We began with a 63-residue helical minibinder set against heme oxygenase from Halomonas.

Target: MSPPTPPLARQLRDATRDAHRALDRHPALQCLLAPTLTREAYGASLLALYPAHAELENRILREIARLGLRLRVPRRLPRLIDDLGSLGLTPRTLASQAATSSASPAILAGELYVLEGSRLGGQMIGGRLRRTLGSGAPHTFFCLEMAPEEWPRRLLELEALCPPGERGAAVAGARAAFDRFREQLDRRFPG

Starting binder: MSKEEKRKKLLKEVEKDYKEIKKELEEKLKYYGMTEEEARAPWFYGIIGYLENLERLIKKLKE

Backbone model:
């Protein structure tokens, strides 16, 4: 029925299965779906997501600009900052990290797979937040819509970005992005 | 409320939660043309693991 998943996206999915499972089971994400979610747990979850999300989104946008790429990546970081502010929370200033080496287009493809793939599930979380915390709860971070054709088009863009001989680098980029999320969630939401 | 009444109430609440999330997931998968196996990748922010936890809890509560 639907067209087959492009080869790179299939390889990324398969190669990141364990990293995804570790995040999928993390208490910081599980709490978002629970009907017993509190405003305090929600705020803690957003604070825990902030460092890895900010780092990943900022790096991707910087590399797109540096490489002169014609990729449109919608910004979610301002939404996350606004939601935290509405909860009365101020995210810590990101620790200055030595500028990481510039990413190849292949590494960027793996990172972008993770960043943009997270939008698919986020919309479901946004709907549930309205039910559990009420319509007045700040939830703009999770509510960025994605049209049905947008995700398949992104996957083709990733395929074009990554030469076949460099798919290992794309896998490494995706794994590193997932590991960074898990690490930061572990630090701030030890569960 | 007796322990059995509390157990039956919890089971009903958990089954409702499971059905709602499962239905929404299936609608999203259809919307994007994906199978559930394809959604095991990084995209669903704990949703699949949460459904698995609810399945385990439902089995336990029915025993």
């Amino acid at each position: 029925m639907s067209p087959p998943t492009p080869p790179l996206a299939r390889q990324l999915r398969d190669a990141t299965r364990d990293a995804h499972r570790a995040l999928d089971r993390h208490p910081a994400l599980q709490c978002l779906l629970a009907p017993t979610l509190t405003r305090e747990a929600y705020g803690a979850s957003l604070l825990a997501l902030y460092p890895a999300h900010a780092e990943l989104e900022n790096r991707i946008l910087r590399e797109i600009a540096r490489l002169g790429l014609r990729l449109r990546v919608p910004r979610r970081l301002p939404r996350l900052i606004d939601d935290l502010g509405s909860l009365g929370l101020t995210p810590r200033t990101l620790a200055s990290q030595a500028a990481t080496s510039s990413a190849s287009p292949a590494i960027l493809a793996g990172e972008l797979y993770v960043l943009e793939g997270s939008r698919l599930g986020g919309q479901m979380i946004g709907g549930r937040l309205r039910r559990t915390l009420g319509s007045g709860a700040p939830h703009t971070f999770f509510c960025l819509e994605m049209a049905p054709e947008e995700w398949p088009r992104r996957l083709l863009e990733l395929e074009a970005l990554c030469p076949p001989g460099e798919r290992g680098a794309a896998v490494a980029g995706a794994r590193a992005a997932f590991d960074r999320f898990r690490e930061q969630l572990d630090r701030r939401f030890p569960g | 409320m007796s322990k059995e009444e509390k157990r039956k109430k919890l089971l009903k609440e958990v089954e409702k939660d499971y059905k709602e999330i499962k239905k929404e997931l299936e609608e999203k998968l259809k919307y994007y043309g994906m199978t559930e196996e394809e959604a095991r990748a990084p995209w669903f922010y704990g949703i699949i693991g949460y459904l698995e936890n609810l399945e385990r809890l439902i089995k336990k509560l029915k025993e």

Every structure and outcome here was computed, and none was tested experimentally.

The binder's first helix lay along target M124 and R128, its second passed target R17, and its third met target D24, Q30 and L33. Between the latter two helices, a loop pressed binder W43 against target G117, L120 and W151.

## L25M, M34D, I47R

Binder L25 and I47 both leaned on target M124, and binder M34 on target L120. With these swaps, engagement was predicted to be severely impaired. No reliable pose emerged, so we could only suspect that charges suited this greasy surface poorly.

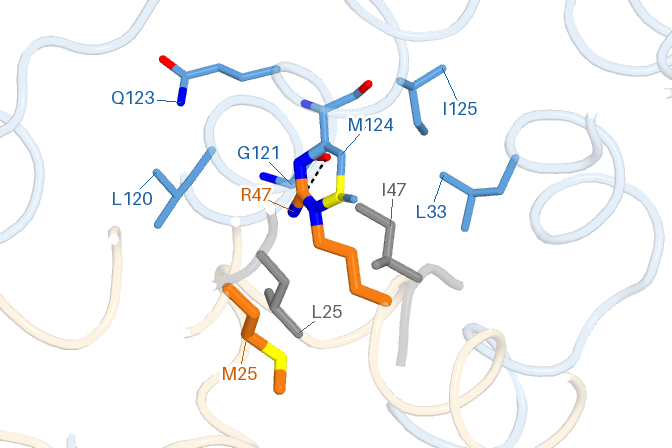
I47R and L25M near target L33 and M124, with old side chains gray, new ones orange and target residues blue. The close-ups each come from a single predicted structure, whose polar contacts are dashed; only those that persist from model to model count as bonds in the text.

## I21S, Y45F, Y50F

Binder I21 touched target R128, Y45 hydrogen-bonded to target S118, and Y50 covered target Q30, L33 and A34. With the swaps applied, binding was presumably reduced. S21 hydrogen-bonded to target R128, F45 shifted to target L29, and F50 lost target A34. The missing hydroxyls may have contributed.

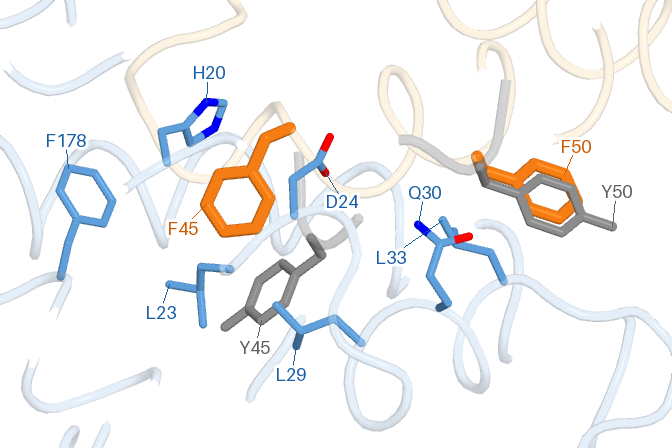
Y45F and Y50F near target L29, Q30 and L33, with the old binder overlaid on the new pose.

## W43F

The loop tryptophan had rested on target G117, L120 and W151. In the model, this variant looked like a better binder, and it became the baseline. F43 met target L120, G121 and M124, while neighboring F44 gained target H20, L23 and S118. Perhaps the smaller ring let this version of the loop settle better.

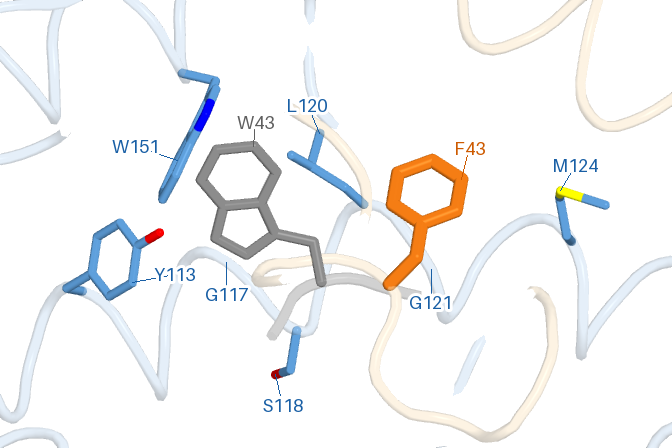
W43F among target L120, G121, M124 and W151.

## G33N

Binder G33, in the first loop, grazed target S2. Computed against the baseline, the outcome was flat, and glycine stayed. Asparagine made fuller contact with that serine, apparently to little benefit.

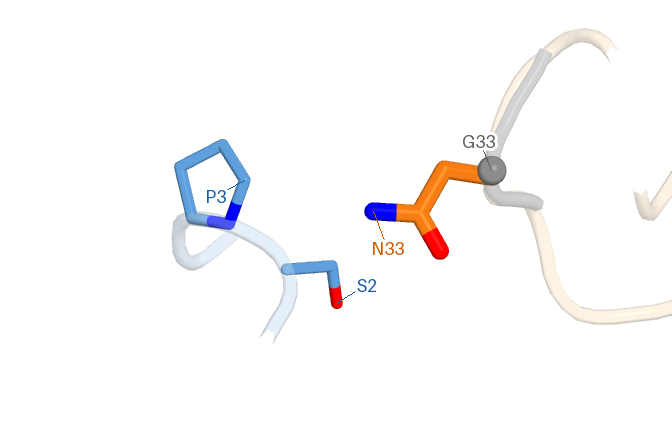
G33N beside target S2 and P3.

## I21T, E38P, F43P

Binder I21 touched target R128, E38 hydrogen-bonded to target T5, and F43 covered target L120, G121 and M124. The variant behaved as a compromised binder in the prediction. T21 hydrogen-bonded to target R128, P38 brushed target R13, and P43 met only target H20. Losing the aromatic ring, or putting proline into helix 2, may have hurt.

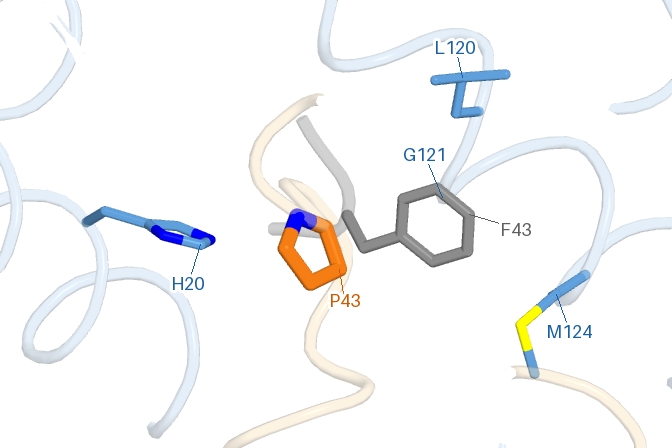
F43P near target H20, L120 and M124.

## L25F, P42Y, F43E

Binder L25 and F43 shared target M124, while P42 sat against target G117 and L120. With these swaps, engagement was expected to suffer. F25 scarcely reached target M124, Y42 found target Y113 and W151, and E43 landed near target D24, where like charges probably repelled.

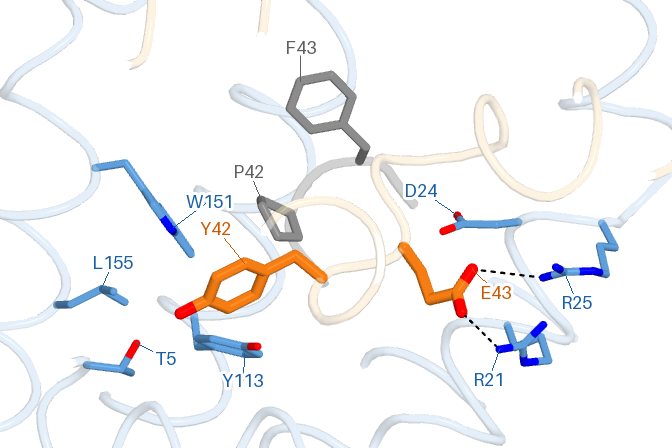
P42Y and F43E near target D24, Y113 and W151, with the old binder overlaid on the new pose.

## E20Q, I21L, Y50A

Binder E20 skimmed target R128, I21 rested on it, and Y50 spanned target Q30, L33 and A34. With these applied, predicted binding fell sharply. Q20 brushed target R131 and L21 kept target R128, but A50 retained only target L33. The lost ring on helix 3 was a plausible cause, though it was not isolated.

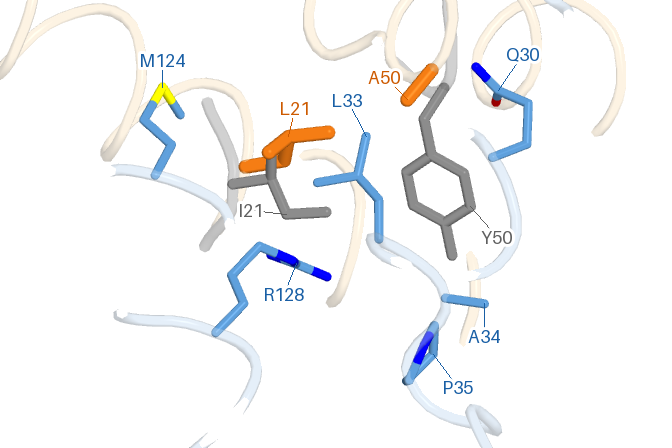
Y50A and I21L near target Q30, L33 and R128.

## D17H, G33N, Y45D

Binder D17 touched target P35 and paired with target R128, G33 grazed target S2, and Y45 nestled among target residues including S118 and I125. This variant looked like a better binder in the model and became the baseline. H17 hydrogen-bonded to the backbone of target L33, N33's backbone bonded to target S2, and D45 formed salt bridges with target R21 and R25. An acid plausibly suited those arginines, although the histidine may have helped too.

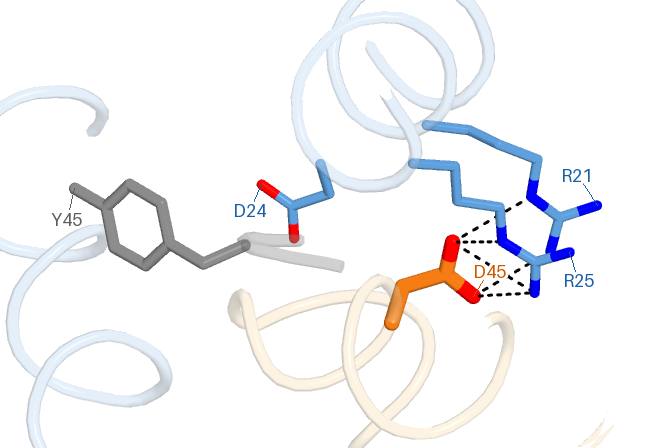
Y45D near target R21, D24 and R25, with the old binder overlaid on the new pose.

## Y31L, P42E, F43W

Binder Y31 touched target P148, P42 skimmed target H20, and F43 now sat among target H20, Y113, G117, L120 and W151. The computed outcome was positive for binding, and all three swaps joined the baseline. L31 kept its contact, E42 met target R13 and hydrogen-bonded to target Y113, and W43 added target V114, S118 and F178.

Why would tryptophan fit now, having lost to phenylalanine earlier? Its surroundings had changed, so the larger ring may have filled the pocket better, though the accompanying swaps could also explain the gain.

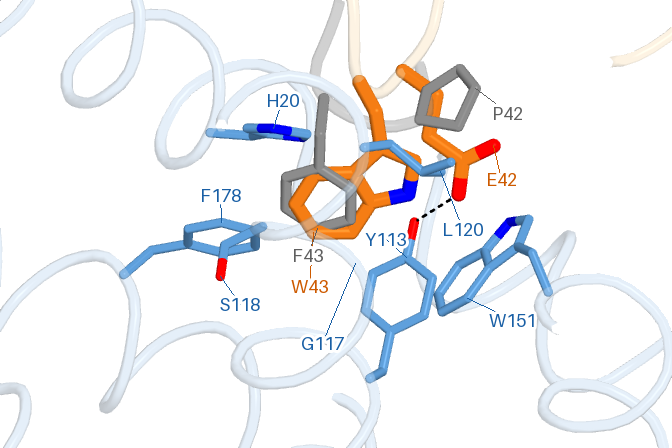
F43W and P42E among target H20, Y113, W151 and F178.

## I21D, E38H, G49A

Binder I21 rested on target R128, E38 had no lasting partner, and G49 grazed target R25 and Q30. The modelled variant behaved as a badly compromised binder. H38 and A49 made only glancing contacts. D21 paired with target R128 and R131, but binder E24 lost its bridge to target R128. New salt bridges may not have repaid the lost nonpolar packing.

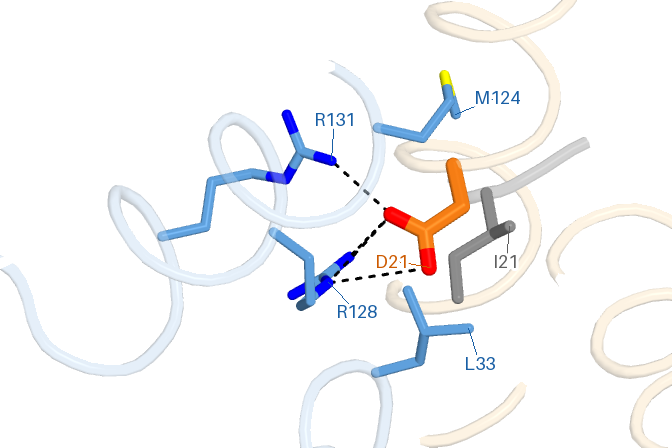
I21D near target R128 and R131.

## H17M, A41Y, W43T

Binder H17 held target L33 and P35, A41 skimmed target R13 and R17, and W43 filled its pocket. With these swaps, engagement was predicted to weaken. M17 kept only target P35, Y41 leaned on both arginines, and T43 hydrogen-bonded to the target backbone at G117 and G121. Those bonds probably could not replace a broad aromatic surface.

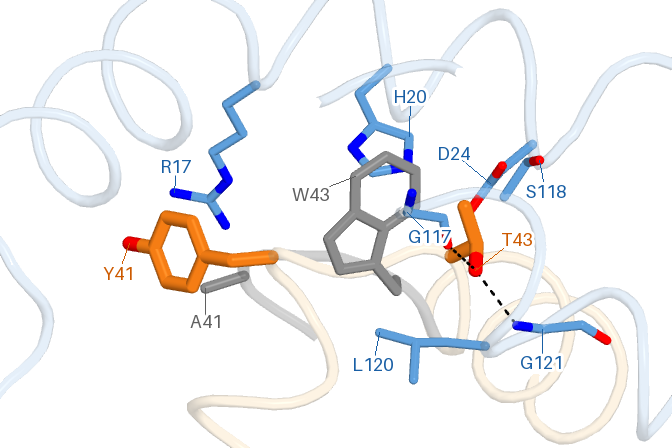
W43T and A41Y near target R17, G117 and G121.

## M34N, A41R, G46K

Binder M34 now lacked a steady partner, A41 lay near target R13 and R17, and G46's backbone bonded to target Q30. With these applied, binding was presumably much reduced. The variant could not be placed reliably, so repulsion between the added positive charges and the target's arginines remained a guess.

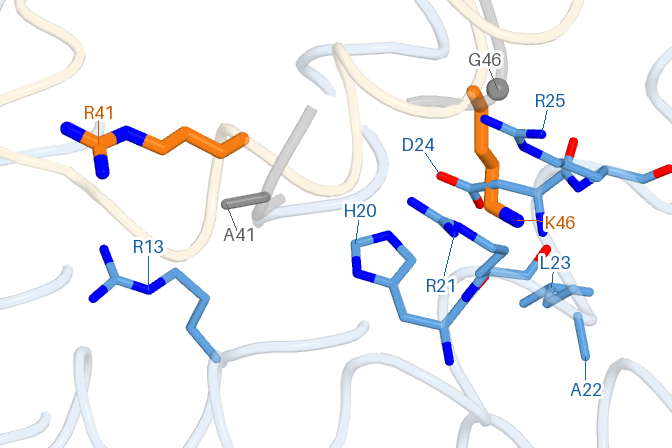
G46K and A41R near target R13, R21 and R25, with the variant overlaid on the earlier design's pose.

## N33G

Binder N33 hydrogen-bonded through its backbone to target S2. The modelled variant looked neither better nor worse than the baseline, so asparagine stayed. Glycine hardly reached that serine, again suggesting that this contact mattered little.

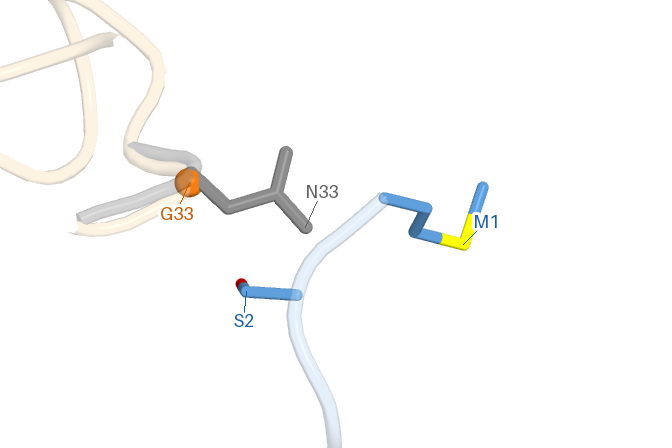
N33G beside target M1 and S2.

## E20H, I21V, E24F

On helix 1, E20 and E24 formed salt bridges with target R128, E24 also with target R131, and I21 touched target R128. The computed outcome was negative for binding. The new histidine hydrogen-bonded to target R131, V21 kept its contact, and F24 met target M124 and G127. Giving up both acids was the likely cost.

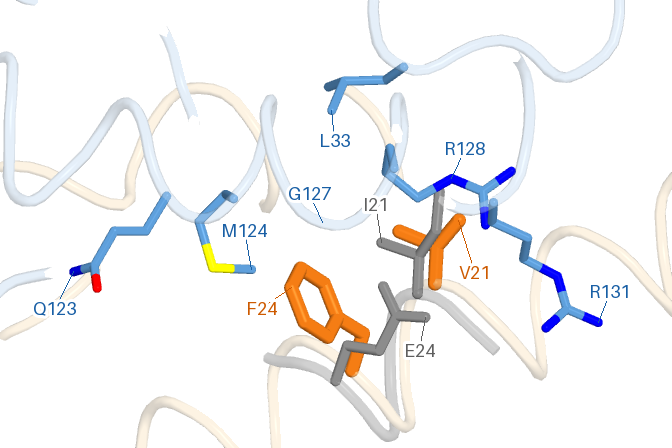
E24F and I21V near target M124, G127, R128 and R131.

## Y32I

Binder Y32, ending helix 1, lay against target L120 and P148 and hydrogen-bonded to target Q123 and the backbone of target M146. The variant behaved as a severely compromised binder in the prediction. Isoleucine lost both bonds and only grazed target L120 and P148, suggesting that this site needed tyrosine's reach and hydroxyl.

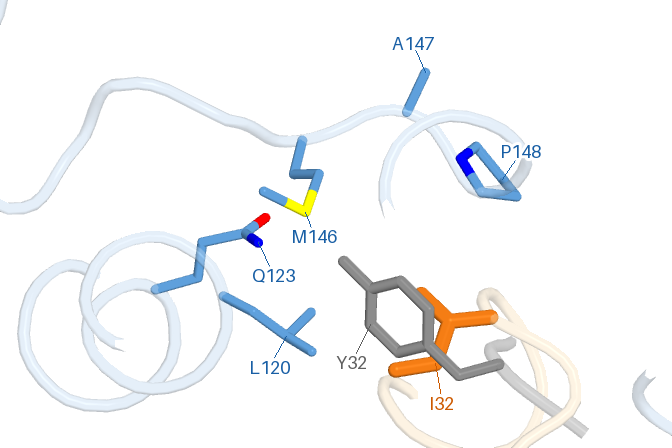
Y32I near target L120, Q123, M146 and P148.

## What the predictions favored

The best design came from the Y31L, P42E, F43W variant and was predicted to bind far better than the start. It carried D17H, Y31L, G33N, P42E and Y45D, with tryptophan restored at 43.

Final binder: MSKEEKRKKLLKEVEKHYKEIKKELEEKLKLYNMTEEEARAEWFDGIIGYLENLERLIKKLKE

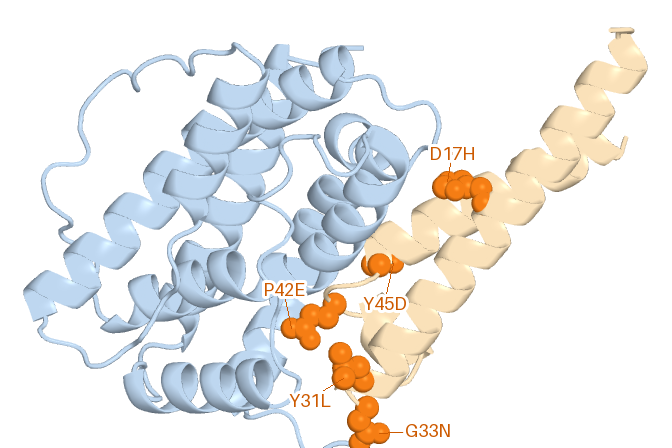
The final complex, with the target pale blue, the binder pale orange and side chains that differ from the start as orange spheres.

So what did this target want? The predictions favored aromatic anchors on the binder. The clearest was tyrosine at 32, reaching target Q123 and M146. Position 43 favored a ring, with the choice of phenylalanine or tryptophan apparently depending on its surroundings, and grouped swaps pointed to tyrosine at 50.

Around these anchors, the best model placed binder acids at 20 and 24 opposite target R128, and at 45 opposite target R21 and R25. It kept nonpolar I21 on target R128, and L25 and I47 on target M124, while position 33 accepted either glycine or asparagine. The changes to avoid, mostly judged in combination, were stripping the aromatic anchors, putting charge on those nonpolar positions, and setting like charges face to face.